Side-chain replacements in a nanobody designed against ribonuclease D

The target was ribonuclease D from Hyphomicrobiales, possibly represented here by a single domain. Its sequence was: MRRGVDRDPATLPKLDKPRGNGNTGATVELLKVLLRMTSEKHAVASKVIATVDDLEQIAADDEADVAAMHGWRRELFGESALALKHGKLALAIEKGRVIGTERK

The starting binder was a nanobody with the sequence: QVQLQESGGGLVQPGGSLRLSCAASGSSRIIDVMGWYRQAPGKQREPVAISHIGGFTIYAEPVKGRFTISRDNAQNKVYLQMNSLKPEDTAVYYCWLEYENPRNQSWGQGTQVTVSS

Structure prediction before any mutation:
Amino acid sequence: MRRGVDRDPATLPKLDKPRGNGNTGATVELLKVLLRMTSEKHAVASKVIATVDDLEQIAADDEADVAAMHGWRRELFGESALALKHGKLALAIEKGRVIGTERK
Amino acid sequence: QVQLQESGGGLVQPGGSLRLSCAASGSSRIIDVMGWYRQAPGKQREPVAISHIGGFTIYAEPVKGRFTISRDNAQNKVYLQMNSLKPEDTAVYYCWLEYENPRNQSWGQGTQVTVSS
């Protein structure tokens, strides 16, 4: 008698990959949205502006020494990233599009 | 390793025009990003116009519509046509580029642009 013991895939352990430090994960996700918006606005590939590693460092440190915080990348993205991080810029949906709006 | 030579700066009256030129030498590598930064007295150096080899260009807001960047990819030259110049455009203008990755940058020595009566 063959009673196949099929392992249900739901009983397998999930593989979790740690990302960033634990206190900045949601901030990094907001920064990713901002980066995508910037990329689309200027027709510049996201990775030319900033990497995920850059975003993690920015989330953790206002003075992060990454490419995204210098020069033309800072003008395009990095200043807005700090504004978003500190609540001076908010992201919202308006007429089906994600927009940035100033906060007081 | 990559050397940059600017030319075309000078003194001009408000409303006038100048054309800056820059040649990159010392490497046969493809240079992805070239452009211009400027530094006014007492201020931090700021980007003016950036040209990516893939065709995108970026202009600082104060210069949009007045300045035009162009490049010669075969000779690794970049140009900045500056029209309708204002006293606020007075600065040292630096040719600049990145090659291979953002940490590999080269800067020219700068050329003075002065807009004054």

The site on the target comprised the helical residues H42, V48, W72, R73, E75 and L76 and the loop residues A43, V44, D65, V66, A67 and G71. Numbering runs sequentially along each chain and follows no antibody scheme. All structures, gains and losses described here came from computation, and none was measured.

In the starting model, target W72 was surrounded by the nanobody's P47 (framework), I50 and I58 (CDR2) and W96 (CDR3). Framework Y37 rested on target G71 and hydrogen-bonded to the backbone of W72. All replacements were in the nanobody, and each mutant was made from and compared with the best design so far, called the incumbent.

The first mutant, F56Q+I58L+E98R, altered F56 in CDR2, which lay against target V44; I58, which met target V44, W72 and L76; and E98 in CDR3, which formed a salt bridge with target R73. The result was a large predicted loss, with no reliable binding geometry. Placing one arginine opposite another was a plausible cause, although the CDR2 replacements may have contributed.

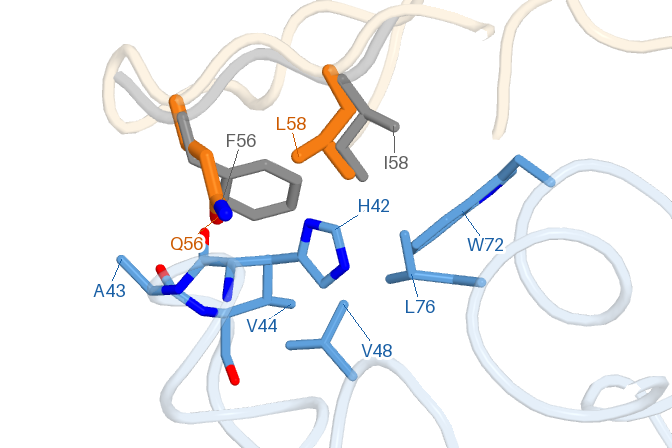
I58L and F56Q overlaid on the incumbent's pose near target V44, W72 and L76, with old side chains in gray, new ones in orange and target residues in blue. These views use one predicted model apiece and draw its polar contacts as dashes; only those that persist from model to model count as bonds in the text.

V33S+F56M+E98T changed the same partners of target V44 and R73, along with V33 in CDR1, which had no consistent contact. It too gave a large predicted loss and could not be placed with confidence. Threonine is short and uncharged and cannot form the salt bridge, but its effect was not isolated.

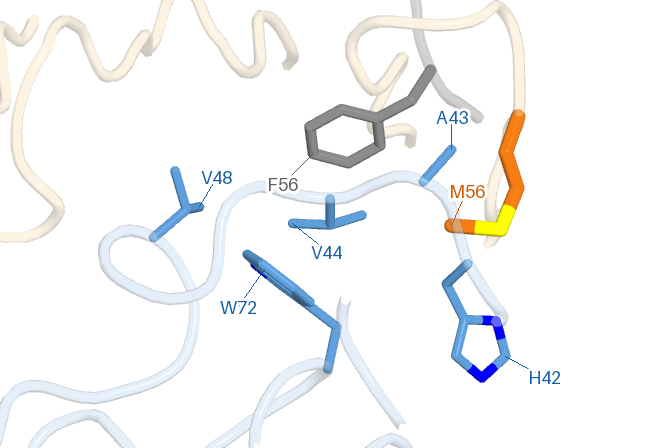
F56M beside target V44, V48 and W72.

In I50F+E98V, the isoleucine against target W72 was enlarged and the partner of target R73 made nonpolar. A large predicted loss followed, and the model settled on no clear complex. Crowding of the tryptophan, removal of the charge pair, or both could account for this.

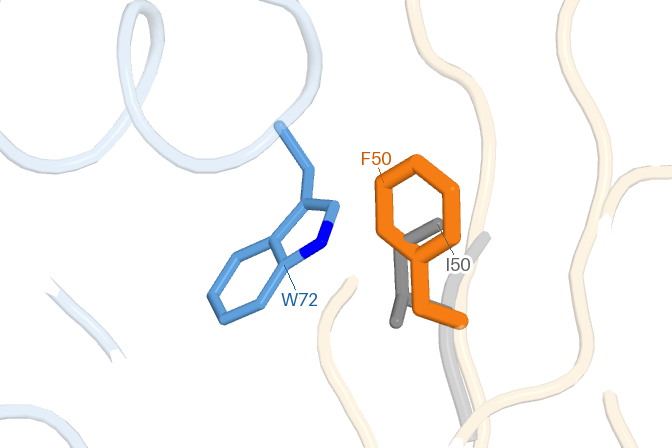
I50F near target W72, superimposed on the incumbent's pose.

I58D+P102Y replaced the isoleucine touching target V44, W72 and L76 and the CDR3 proline resting on target A67 and R73. The predicted loss was again large, and the placement uncertain. A carboxylate is costly to bury among nonpolar groups, and losing proline may also have loosened the loop.

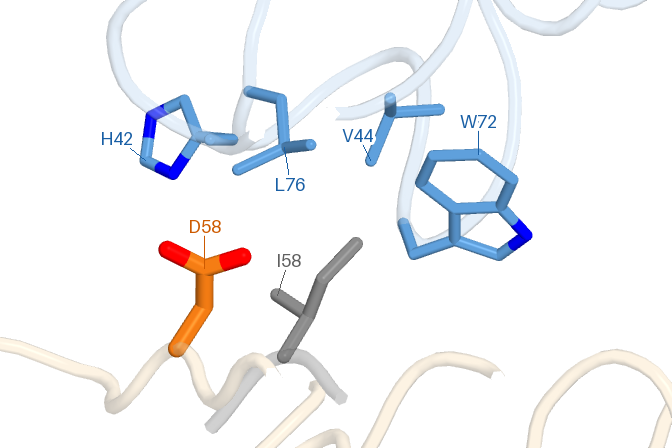
I58D among target H42, V44, W72 and L76.

W96F put a smaller aromatic ring at a CDR3 position that leaned on target W72. It produced a predicted gain and became the incumbent. F96 only grazed W72, so closer packing was not an evident explanation; the smaller ring may have been easier to accommodate in these surroundings.

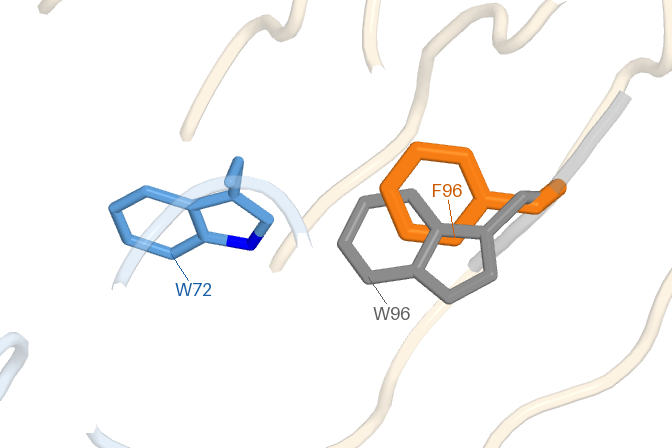
W96F next to target W72.

G54D introduced an acid at a CDR2 glycine with no persistent target contact. This brought a further predicted gain and was carried forward. D54 had no stable partner either, so the contacts did not explain the result.

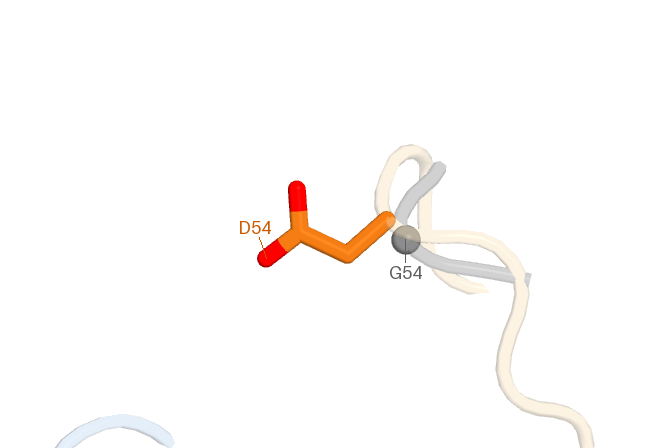
G54D, with no target residue near enough to draw.

F96I exchanged the ring that brushed target W72 for a branched aliphatic side chain. The mutant suffered a large predicted loss and had no dependable pose. Light as its contact was, the flat ring may have helped to shape the nanobody surface around W72.

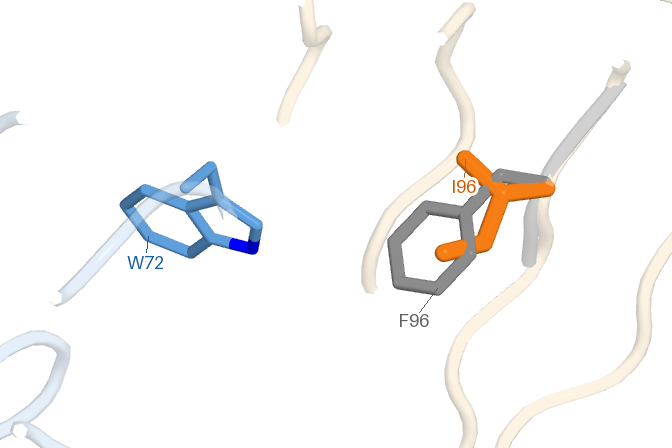
F96I and target W72, shown in the incumbent's pose.

T57D+E98D added an acid at T57, a CDR2 residue without a regular partner, and shortened E98, which by then hydrogen-bonded to target W72 as well as pairing with R73. The outcome was a large predicted loss, with the binding mode unresolved. Aspartate keeps the charge but may lack the reach of glutamate, although D57 could equally have been responsible.

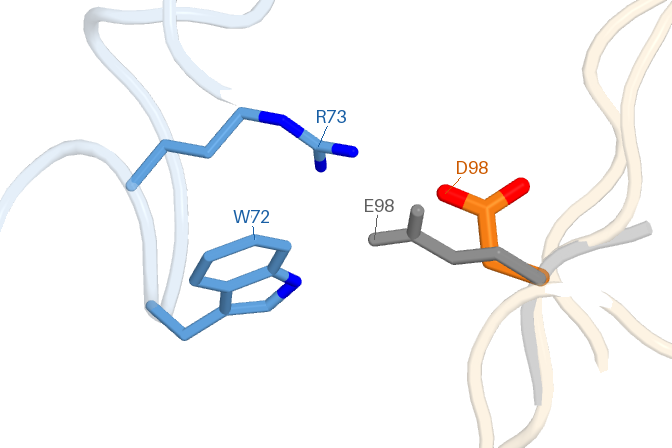
E98D laid onto the incumbent's pose, with target W72 and R73.

N101D acidified a CDR3 residue that made no lasting contact with the target. The prediction was essentially unchanged, and the incumbent was kept. D101 also found no partner, consistent with a position outside the interface.

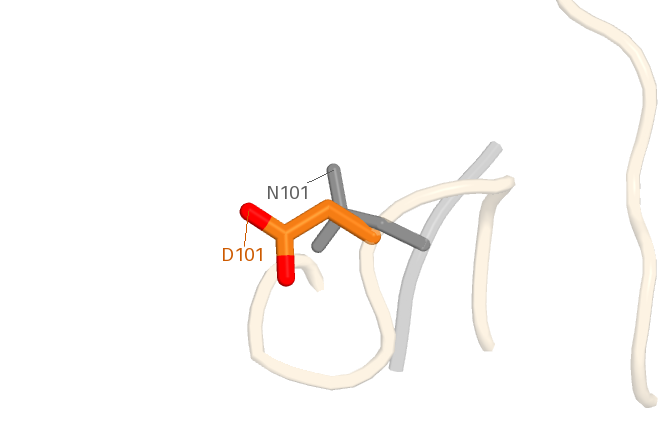
N101D, with no target residue within drawing range.

F96L placed leucine where phenylalanine lightly met target W72. Like isoleucine, it caused a large predicted loss and left no trustworthy complex. Together, these two single replacements suggested that position 96 needed an aromatic ring and that hydrophobicity alone was insufficient.

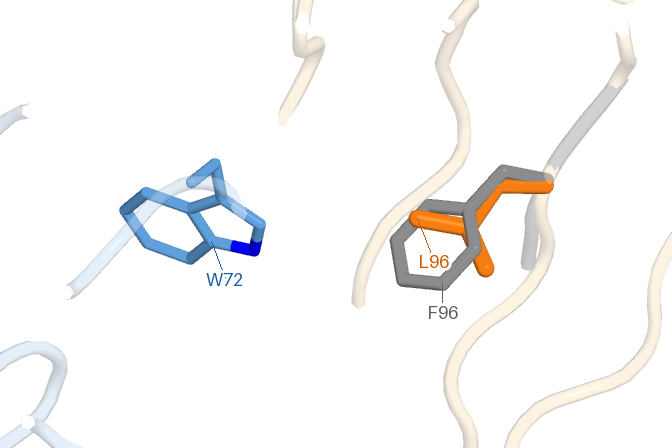
F96L beside target W72, overlaid on the incumbent's pose.

I50F+I58M+F96S changed three neighbours of target W72, of which I58 also touched target L76 and F96 made only marginal contact. The predicted loss was large, and no convincing pose emerged. Removing the ring at 96 might have been enough, given the earlier single replacements, so the effects of F50 and M58 remained unknown.

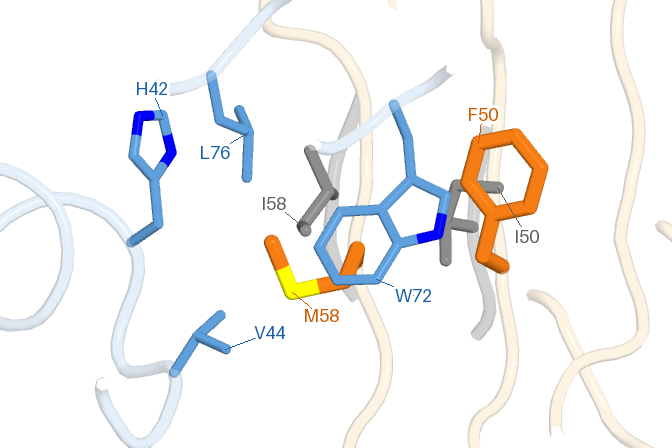
I58M and I50F with target H42, V44, W72 and L76.

D32N+N104D removed a negative charge from CDR1 and added one to CDR3, at positions that did not steadily touch the target. A predicted gain made this mutant the incumbent. Neither new residue acquired a partner, and framework E46 came close to target E75, a pairing of like charges that would ordinarily be unfavorable. The contacts therefore offered no reason for the gain.

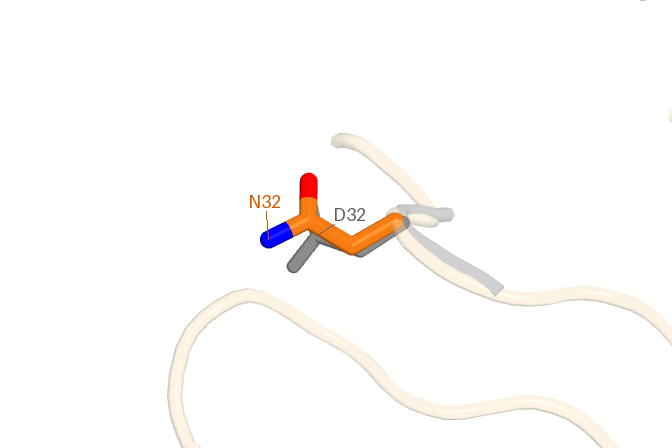
D32N, with no target residue close enough to appear.

I58L+P102E altered the isoleucine against target V44, W72 and L76 and the proline against target A67 and R73. It resulted in a predicted loss. L58 kept W72 and L76 but traded V44 for target H42, while E102 stayed on A67 and formed a salt bridge with R73. The added charge pair apparently did not make up for the reshaped packing or the loss of proline's rigidity.

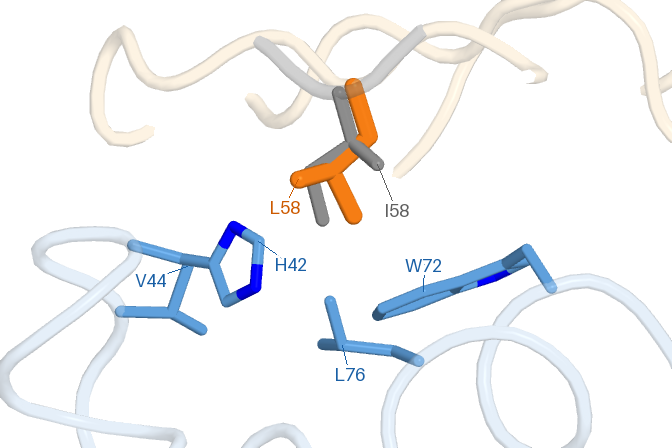
I58L facing target H42, V44, W72 and L76.

I50D made a single change to an isoleucine lying against target W72. This was enough for a large predicted loss, and the nanobody could no longer be positioned reliably. The likely reason was that a charged group, which prefers water, had taken the place of nonpolar cover for the indole ring.

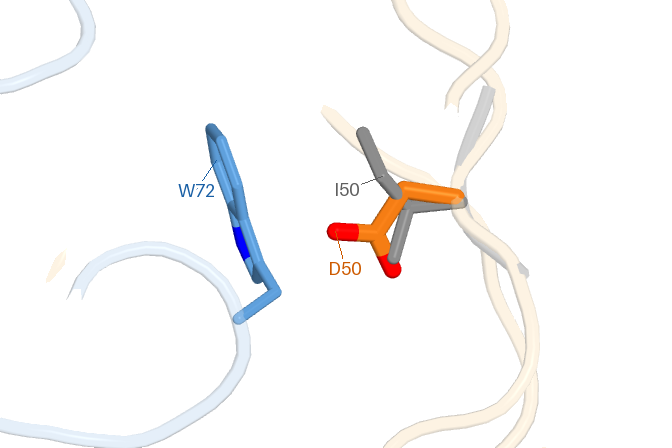
I50D near target W72, placed in the incumbent's pose.

I50H+I58F+R103M replaced both isoleucines around target W72, with I58 also meeting target V44 and L76, and a CDR3 arginine that paired with target D65 and rested on A67. Another large predicted loss ensued, without a well-defined complex. The larger rings may have crowded W72, and methionine could not preserve the salt bridge.

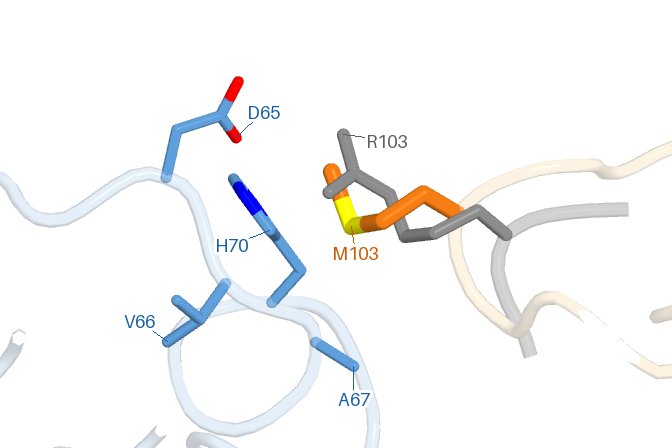
R103M with target D65, V66, A67 and H70.

V33G+F96W+Y99F removed a CDR1 side chain that now skimmed target W72, restored tryptophan where F96 had come to pack against W72, and took the hydroxyl from Y99, a CDR3 residue with no stable contact. The combination yielded a predicted gain and was adopted. W96 lay against W72, whereas G33 and F99 had no steady partners. Nanobody E46 was no longer close to target E75, although nanobody I58 and E98 lost, respectively, their packing and hydrogen bond with W72. Since phenylalanine had earlier outperformed tryptophan, glycine at 33 may have made room for the larger ring, but no mutant isolated that effect.

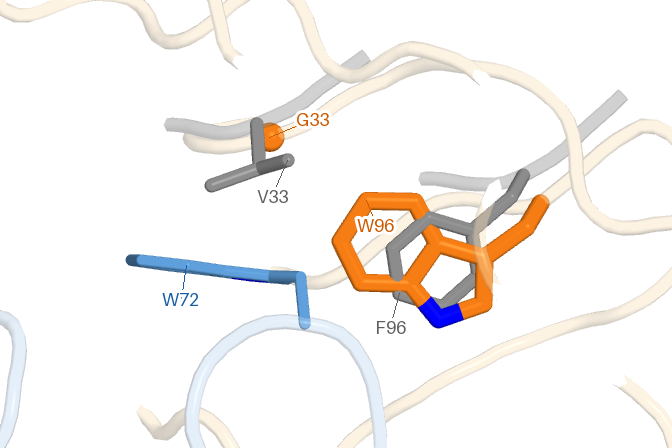
F96W and V33G around target W72.

F56I replaced a CDR2 ring that by this stage spanned target V44, V48 and W72. The mutant showed a predicted loss. I56 reached only V44, and although nanobody I58 regained V44 and W72, this seemingly did not compensate for the broader coverage of phenylalanine.

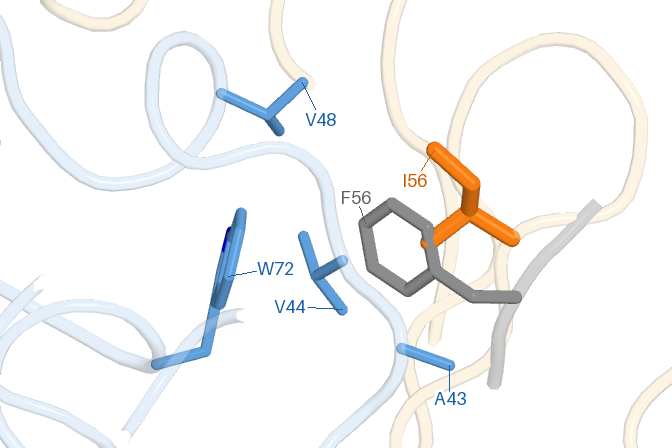
F56I beside target A43, V44, V48 and W72.

G33L+D54G+F56Y changed G33, which had no regular contact; D54, now in faint contact with target V48; and F56, which covered target V44, V48 and W72. The result was a large predicted loss. L33 met W72, Y56 shifted to target A43, V44 and A45, and nanobody I58 recovered V44 and W72. The tyrosine hydroxyl may have displaced the ring from its nonpolar patch, or leucine may have crowded the space near W72, and the earlier favorable G54D had also been undone.

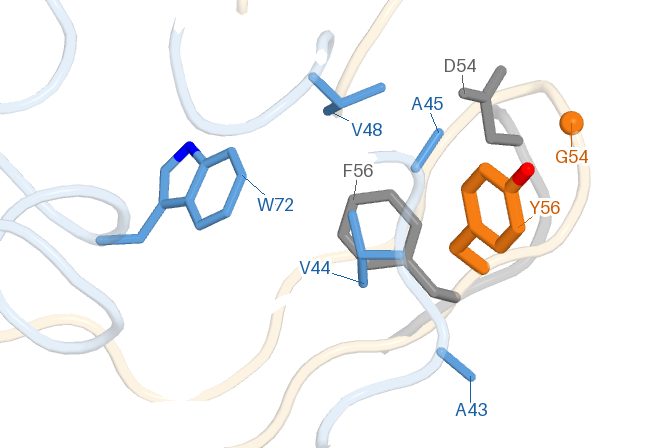
F56Y and D54G with target A43, V44, A45, V48 and W72.

The best design overall was thus the incumbent established by V33G+F96W+Y99F. With position 96 back at tryptophan, it differed from the start by D32N+V33G+G54D+Y99F+N104D, and it showed a large predicted gain over the start and a confidently modelled interface. Its sequence was: QVQLQESGGGLVQPGGSLRLSCAASGSSRIINGMGWYRQAPGKQREPVAISHIDGFTIYAEPVKGRFTISRDNAQNKVYLQMNSLKPEDTAVYYCWLEFENPRDQSWGQGTQVTVSS

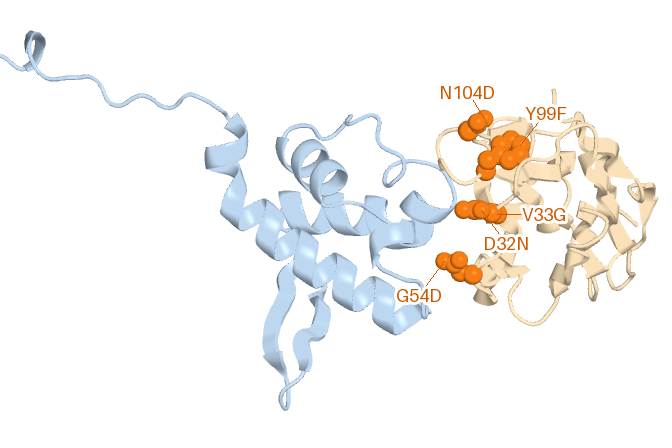
The whole final complex, with the target in pale blue, the nanobody in pale orange and side chains that differ from the start as orange spheres.

The predictions favored a binder that enclosed target W72 in nonpolar side chains and offered target R73 an acid. On the nanobody, this meant isoleucine at 50, an aromatic ring at 96 and phenylalanine at 56, spanning target V44, V48 and W72. Glutamate at 98 opposite R73, isoleucine at 58 against target L76 and proline at 102 over target A67 and R73 also appeared preferred, although these were only ever replaced in combinations. Nanobody Y37, P47 and H52, the last against target V48, completed the interface and were never varied.

The predictions disfavored aspartate at 50, aliphatic side chains at 96, isoleucine at 56 and every combination that removed E98 or I58. All the lasting replacements lay at positions with little or no direct contact, so the favored course was to preserve the residues around W72 and R73 and to adjust the loops at their margins.